Designing a minibinder against an HTH-type transcriptional regulator

The target is an HTH-type transcriptional regulator from Bacillota.

Target sequence: MENTEWELNEEKQSFIEKLGIYYESYGIPRIGGRILGLMLVSYQPVSAEQISKFLQVSRGSISTNVRLLVSNGLLEKTSKAGDRTDYYTISESIWDHAIKVRIDGFKHLKQIVAHGVKTVEEDAVTNKHLPDMHRWINKMIDSHEKALVEWRKEMED

Starting binder sequence: SSDDFFSSPNFRLNLVLFFAPFLAHLAKKGNKDAYKKVKKAILKALKSDDDDPRKVFKKLAKSVRKVYKDAGDEKEFSKLLFLSALN

Predicted starting complex, target first:
Amino acid sequence: MENTEWELNEEKQSFIEKLGIYYESYGIPRIGGRILGLMLVSYQPVSAEQISKFLQVSRGSISTNVRLLVSNGLLEKTSKAGDRTDYYTISESIWDHAIKVRIDGFKHLKQIVAHGVKTVEEDAVTNKHLPDMHRWINKMIDSHEKALVEWRKEMED
Amino acid sequence: SSDDFFSSPNFRLNLVLFFAPFLAHLAKKGNKDAYKKVKKAILKALKSDDDDPRKVFKKLAKSVRKVYKDAGDEKEFSKLLFLSALN
Repeated sequence: MENTEWELNEEKQSFIEKLGIYYESYGIPRIGGRILGLMLVSYQPVSAEQISKFLQVSRGSISTNVRLLVSNGLLEKTSKAGDRTDYYTISESIWDHAIKVRIDGFKHLKQIVAHGVKTVEEDAVTNKHLPDMHRWINKMIDSHEKALVEWRKEMED
Repeated sequence: SSDDFFSSPNFRLNLVLFFAPFLAHLAKKGNKDAYKKVKKAILKALKSDDDDPRKVFKKLAKSVRKVYKDAGDEKEFSKLLFLSALN
């Protein structure tokens, strides 16, 4: 029964609430950001009962939101030997996925812009904006791919 | 922070960059109808006369969520929204 008396200080509680508000500004229910915030400040996996207690939210609501976050790959379910309680933590792949989502967006935008460049190549003197944007997108892709590679190496070490 | 996103003089670029992953996903799935609807919603948001960036964003996000819901893929919308906000 290690860790059952785990405690949140005021700074951790403030971070959790700020993250909830942050995600809410993007149209994500506040409880989702609060659960993520709790997972980020937790040094060990957390049970649904502990989440309910720390966030002062009904166990039913926590079960629903945690299942969604697990099914979306944002959280992982885990267990402890000899303990049938389900515990949850940040998915190790969450940061990898966040960078990849941004890269996918840039690559798709690059396709759109590259097609546009072809439509104006015959009048290149008057249309430097699309070629400039295409070059900028390539730089953004390169920097994000390098960041992803570096992140993956750090997680191996 | 979120204030930097919504208060930026480049807010419209931030909108495009935020929702480009949604277009990328729909293109990979081959859902041409949903793709067209999301693209149209983004373009409408870029043309908006509303001076409140947060209101423009919320309206766009609601429109994109509806397209994903109608396509039976609302869970993926939630995942992409959550991950895009991390960036």

All structures and binding outcomes here come from computation, not experiment.

1. With V16Y+R65N, the binder is predicted to bind far less tightly than the starting design, which is retained. In binder helix 2, Tyr16 meets target Leu109 just as valine does, adding bulk without a new partner. In helix 4, Asn65 loses the arginine's glancing contact with target Gly27. Binder Ser78 gains a hydrogen bond to target Asn72, so the contacts do not readily explain so large a loss.

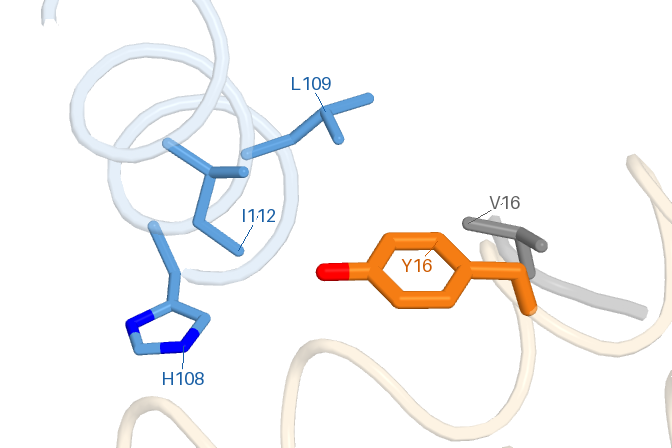
V16Y, with the old side chain in gray, the new one in orange, and target His108, Leu109 and Ile112 in blue. Each close-up shows one of several predicted models, with close polar atoms joined by dashes; the text goes by what most predictions agree on, which may be fewer bonds.

2. Should the binder carry L86Y+N87I, its affinity is expected to fall, so neither edit is kept. At the end of binder helix 5, Leu86 lies against target Ile94, Trp95 and Ala98; tyrosine trades Ala98 for target Tyr23. The terminal Ile87 turns to Trp95, giving up the asparagine's contact with target Arg102 and its hydrogen bond to the Ala98 backbone. A new backbone hydrogen bond between binder Ser84 and Arg102 apparently does not compensate.

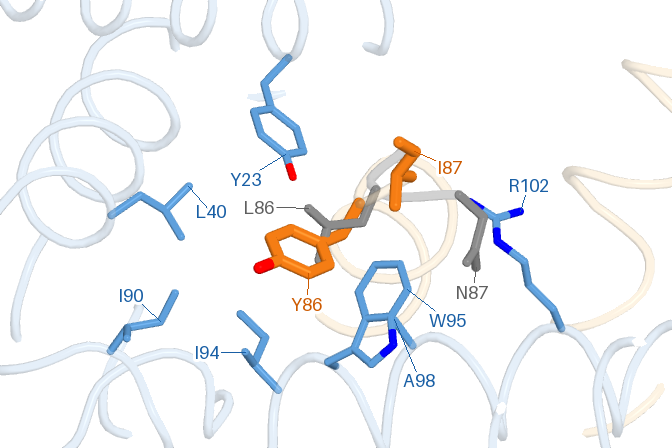
L86Y+N87I beside target Tyr23, Ile94, Trp95, Ala98 and Arg102.

3. The predicted verdict on L80I+L83H is weaker binding, and the starting design stands. In binder helix 5, Ile80 only grazes target Val101, which leucine contacts more fully. His83 keeps its predecessor's partners, target His97, Ala98 and Val101, and adds Leu74. Either the looser fit at 80 or a polar ring on this largely nonpolar surface could be responsible.

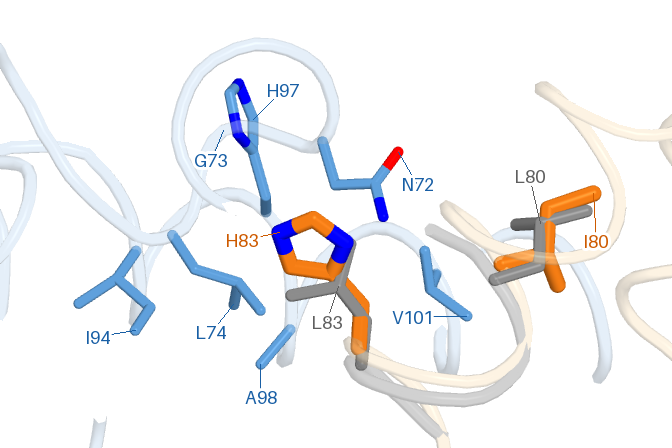
L80I+L83H near target Leu74, His97, Ala98 and Val101.

4. For K79Q+F82R, the prediction is reduced binding, and the pair is dropped. Binder Gln79, like lysine, touches target Asn72. One turn along helix 5, Phe82 occupies a pocket formed by target Tyr23, Ile28, Gly32, Leu69 and Leu74. Arginine makes a backbone hydrogen bond with Tyr23 but exchanges Gly32 and Leu69 for target Leu68 and Asn72. Its charge probably suits this oily pocket poorly.

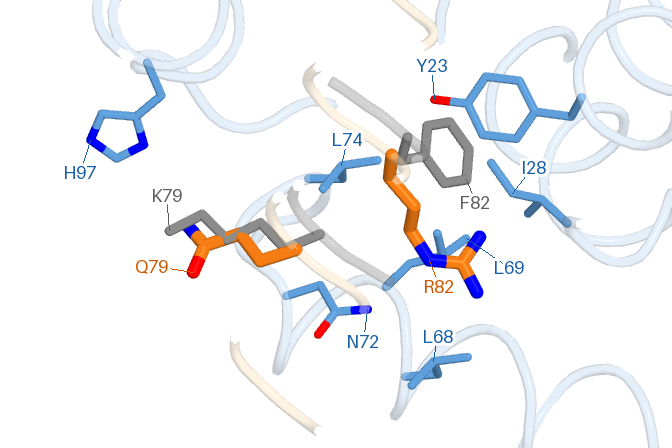
K79Q+F82R among target Tyr23, Ile28, Leu68, Leu69, Asn72 and Leu74.

5. With A85P+N87Q, the binder is modelled as binding far less tightly, and both edits are discarded. Originally, binder Ala85 rests against target Tyr23 and Tyr26 and makes a backbone hydrogen bond with Tyr22, while binder Asn87 bonds to the backbone of target Ala98. The variant cannot be placed reliably on the target, so its contacts are unknown. Proline, lacking an amide hydrogen, may distort the end of helix 5.

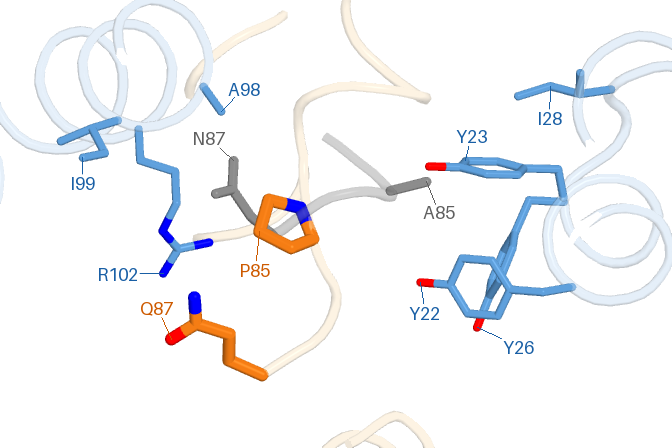
A85P+N87Q with target Tyr22, Tyr23, Tyr26, Ala98 and Arg102.

6. Should the binder carry F82M+L86D, its predicted affinity falls sharply, leaving the starting design in place. The edits remove the ring from the pocket around target Ile28 and the leucine from target Ile94, Trp95 and Ala98. No dependable bound arrangement emerges. Burying aspartate on that nonpolar patch would be costly, although its effect cannot be separated from the methionine's.

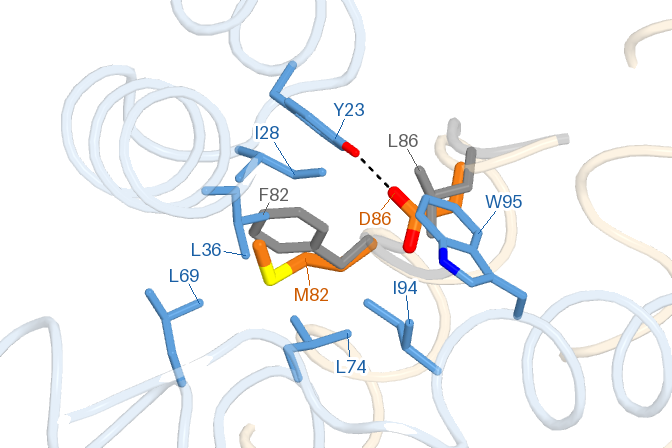
F82M+L86D with target Tyr23, Ile28, Leu74, Ile94 and Trp95.

7. The computed verdict on P21T+F82Y is poorer binding, so neither edit carries forward. In binder helix 2, Pro21 covers target Val101 and Gly105, whereas threonine reaches only Val101. Binder Tyr82 keeps the pocket contacts and adds target Leu36, while binder Asn87 loses its packing against target Ala98. Reduced coverage at 21 or a hydroxyl buried at 82 may outweigh the added contact.

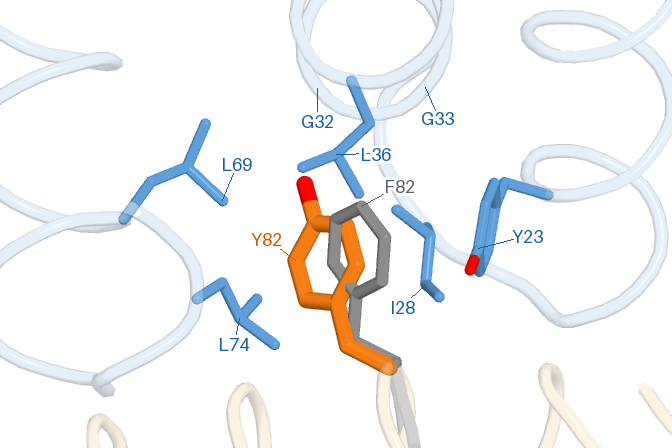
F82Y among target Tyr23, Ile28, Gly32, Leu36, Leu69 and Leu74.

8. For F6S+L81F, the prediction is greatly reduced binding, and the variant is set aside. In binder helix 1, serine loses the hold that Phe6 has on target Ser25 and Tyr26. In helix 5, Phe81 extends beyond leucine's partner, target Ile28, to Tyr23 and Tyr26. Binder Phe5 and Phe18 also leave Tyr26, and the backbone hydrogen bond between binder Ala85 and target Tyr22 disappears. Disruption of the aromatic cluster around Tyr26 is a plausible cause.

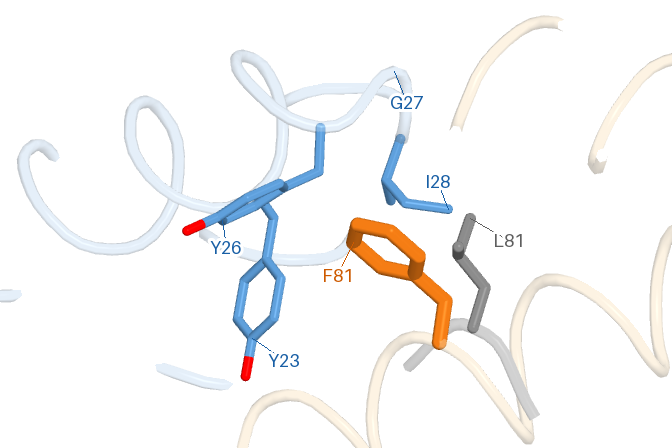
L81F beside target Tyr23, Tyr26, Gly27 and Ile28.

9. With S2W+K28N, the binder is predicted to hold the target far more weakly, and neither edit is adopted. Binder Ser2 in helix 1 ordinarily sits against target Tyr22 and Tyr26, and Lys28 in binder helix 2 forms a salt bridge with target Asp104. Neutral asparagine cannot replace that charge pairing, and tryptophan may crowd the tyrosines, but the variant's placement is too uncertain to show its contacts.

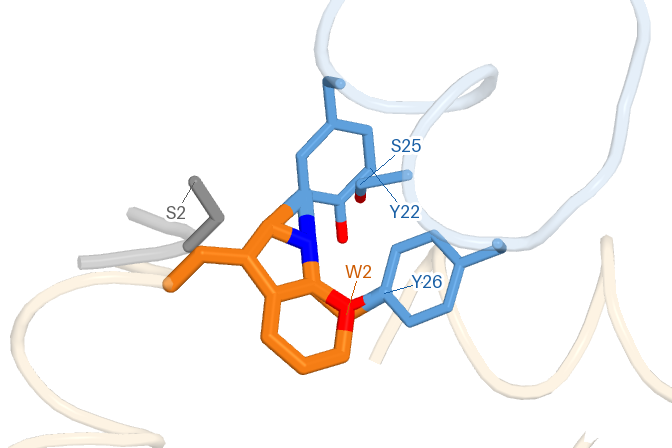
S2W with target Tyr22, Ser25 and Tyr26.

10. Should the binder carry S2P+L86P, its affinity is expected to decline, so the starting design remains. Binder Pro2 keeps target Tyr22 but exchanges Tyr26 for Ser25. Binder Pro86 abandons target Ile94, Trp95 and Ala98 for Tyr26 and a backbone hydrogen bond with Tyr22, and binder Asn87 releases Ala98. The end of helix 5 seems to rearrange, and new backbone hydrogen bonds linking binder Leu83 and Ala85 to target Arg102 apparently cannot repay the lost nonpolar contact.

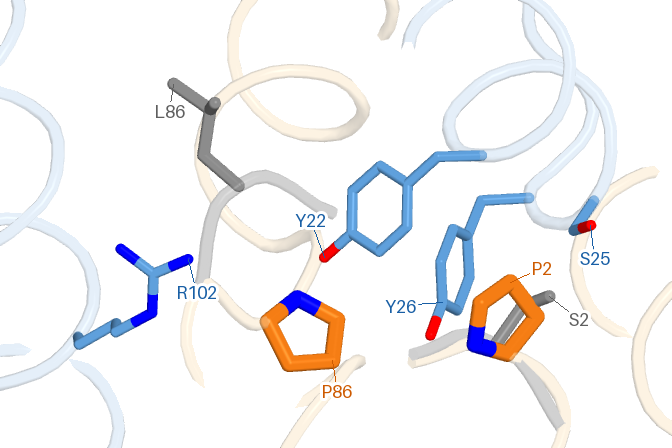
S2P+L86P near target Tyr22, Ser25, Tyr26 and Arg102, with the old binder superimposed on the new pose.

11. The predicted verdict on A24Q+S84W is weaker binding, and both edits are dropped. In binder helix 2, Gln24 touches target Asp104 and His108, as alanine does. In helix 5, Ser84 merely brushes target Val101, whereas tryptophan lies against target Arg102 and makes a backbone hydrogen bond with it. Binder Phe6 loses target Ser25. The added bulk may shift the binder, but the contacts offer no clear explanation.

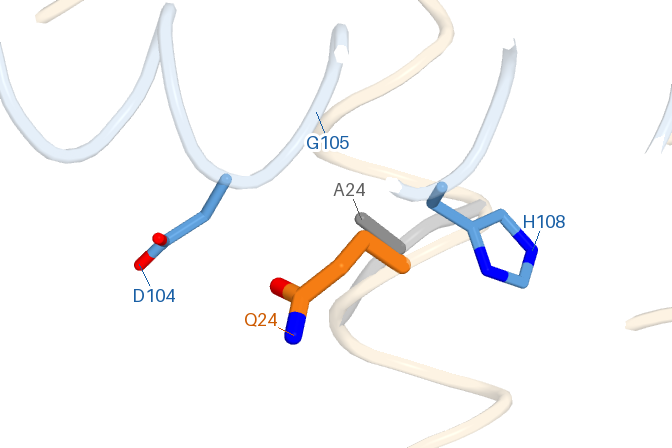
A24Q beside target Asp104, Gly105 and His108.

12. For L13F+K79R, the prediction is enhanced binding, and this variant becomes the best design so far. Leu13 in binder helix 2 has no lasting partner, but phenylalanine reaches target Met133 and Trp136, whose sulfur and indole ring are good companions for an aromatic group. Binder Arg79 retains the lysine's contact with target Asn72. The new nonpolar contact is the more visible explanation, though neither edit is tested alone.

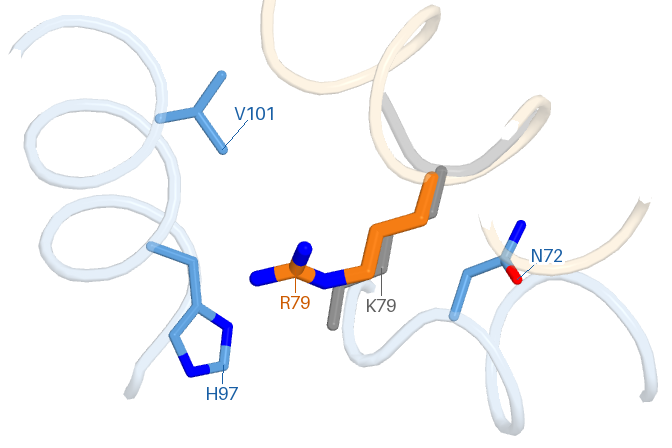
K79R near target Asn72, His97 and Val101.

13. With V67I+K75Q, the binder is predicted to bind about as tightly as the best design so far, which stays unchanged. Position 67 in binder helix 4 does not engage the target with either side chain. In helix 5, Gln75 turns the lysine's simple contact with target Ser71 into a hydrogen bond, and the salt bridge from binder Lys28 to target Asp104 reappears in this model. Such polar gains may do little more than replace interactions with water.

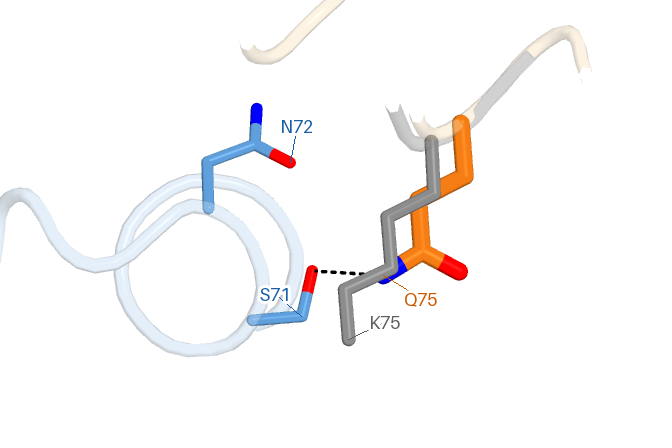
K75Q beside target Ser71 and Asn72.

14. Should the binder carry A24L+Y35I, its computed affinity falls, so the pair is not kept. Binder Leu24 adds target Gly105 to the alanine's contacts, but Ile35 in helix 3 loses both the tyrosine's hydrogen bond and its packing with target His108. Helix 2 gains contacts with target Asp132, Met133 and Trp136, while binder Leu80 and Leu83 lift away from target Val101. This suggests a tilt that favors one helix at the other's expense.

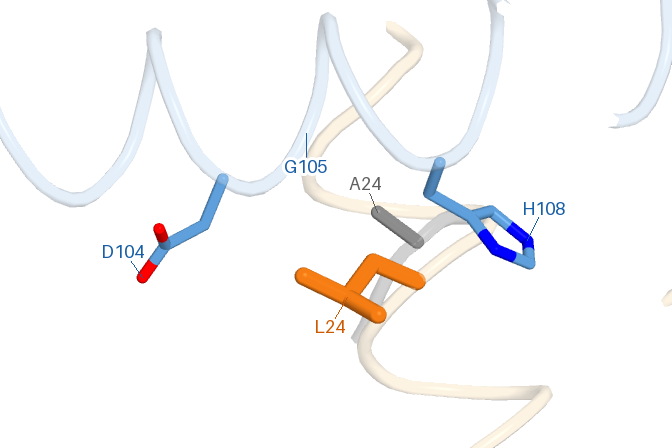
A24L beside target Asp104, Gly105 and His108.

15. The predicted verdict on L23M+R79F is much weaker binding, and the best design so far stands. In binder helix 2, Met23 contacts target His108 more fully than leucine does. Binder Phe79 keeps target Asn72 and adds Leu74 and His97, while binder Asn87 loses its packing against target Ala98. These changes do not explain the size of the drop, and they show that touching more of the target need not help.

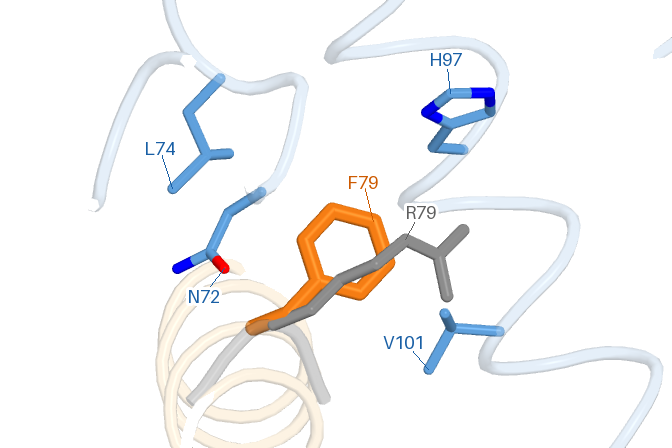
R79F near target Asn72, Leu74, His97 and Val101.

16. For D50E+F82W, the prediction is stronger binding, and both edits join the best design so far. Binder position 50 lies in a loop and has no regular target partner before or after. Binder Trp82 meets target Tyr23, Ile28, Gly32, Leu36, Leu69 and Leu74, as phenylalanine does at this stage. Binder Leu86 gains Tyr23 and Leu74, while binder Ala85 loses its backbone hydrogen bond with target Tyr22. The larger ring plausibly fills the pocket better, though a contribution from Glu50 cannot be excluded.

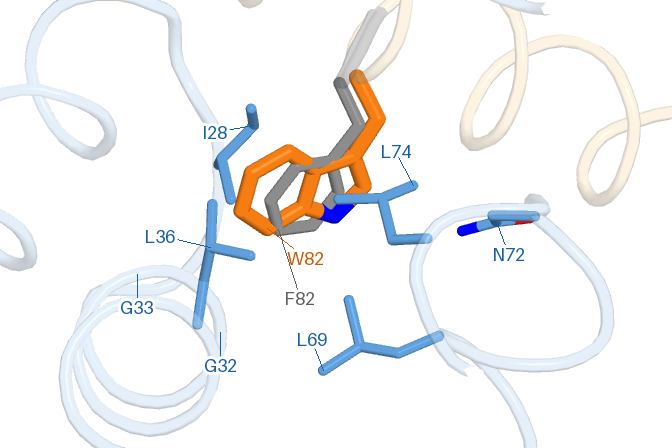
F82W among target Ile28, Gly32, Leu36, Leu69 and Leu74.

17. With L17V+K75Q, the binder is predicted to bind more tightly, and both edits are kept. In binder helix 2, the smaller Val17 preserves the leucine's contact with target Phe106. Binder Lys75 here only skims target Asn72, whereas glutamine hydrogen bonds to both Ser71 and Asn72. Since K75Q brings no evident gain alongside V67I in variant 13, the benefit may come from the added Asn72 bond, from the valine, or from their combination.

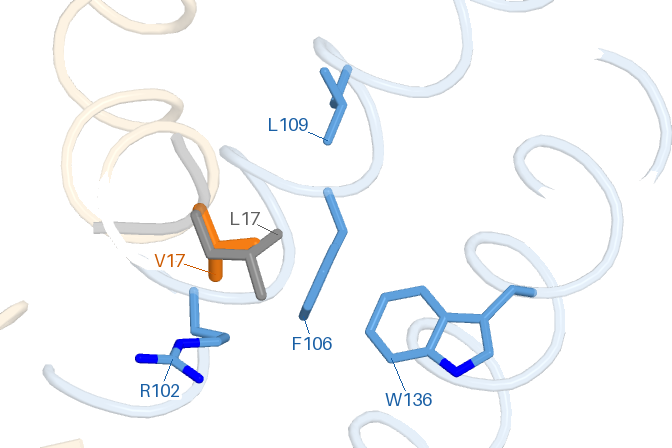
L17V near target Arg102, Phe106, Leu109 and Trp136.

The best design overall is variant 17, which carries L13F+L17V+D50E+K75Q+K79R+F82W. It is predicted to bind far better than the starting design, and its interface is modelled with confidence.

Final binder sequence: SSDDFFSSPNFRFNLVVFFAPFLAHLAKKGNKDAYKKVKKAILKALKSDEDDPRKVFKKLAKSVRKVYKDAGDEQEFSRLLWLSALN

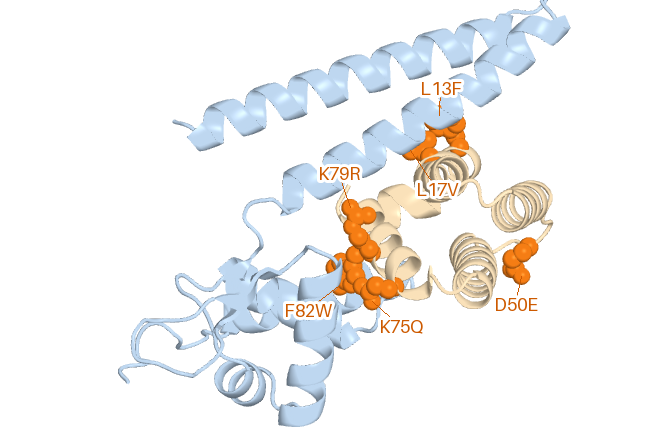
The final complex, with the target in pale blue, the binder in pale orange and the side chains that differ from the start as orange spheres.

The predictions favor a largely nonpolar interface carried by binder helices 2 and 5, although paired edits make each single-position preference an inference. In helix 5, they favor a large aromatic at 82, with tryptophan faring best, in the pocket lined by target Ile28, Leu36, Leu69 and Leu74. Binder leucines at 80, 83 and 86 cover the target surface from Ile94 to Val101. In helix 2, the favored design places phenylalanine at 13 against target Met133 and Trp136, with compact residues at 16, 17, 20, 21 and 24 along target Val101 to Leu109. Binder phenylalanines at 5, 6, 18 and 57 gather around target Tyr26.

Polar side chains are favored where they have partners: binder Gln75, Ser78 and Arg79 by target Ser71 and Asn72, binder Lys28 opposite target Asp104, binder Tyr35 at target His108, and binder Asn87 at the backbone of target Ala98. The predictions disfavor binder variants with charge at 82 or 86, proline at 85 or 86, extra bulk at 2, 16 or 24, phenylalanine at 79, or a broken aromatic cluster around target Tyr26.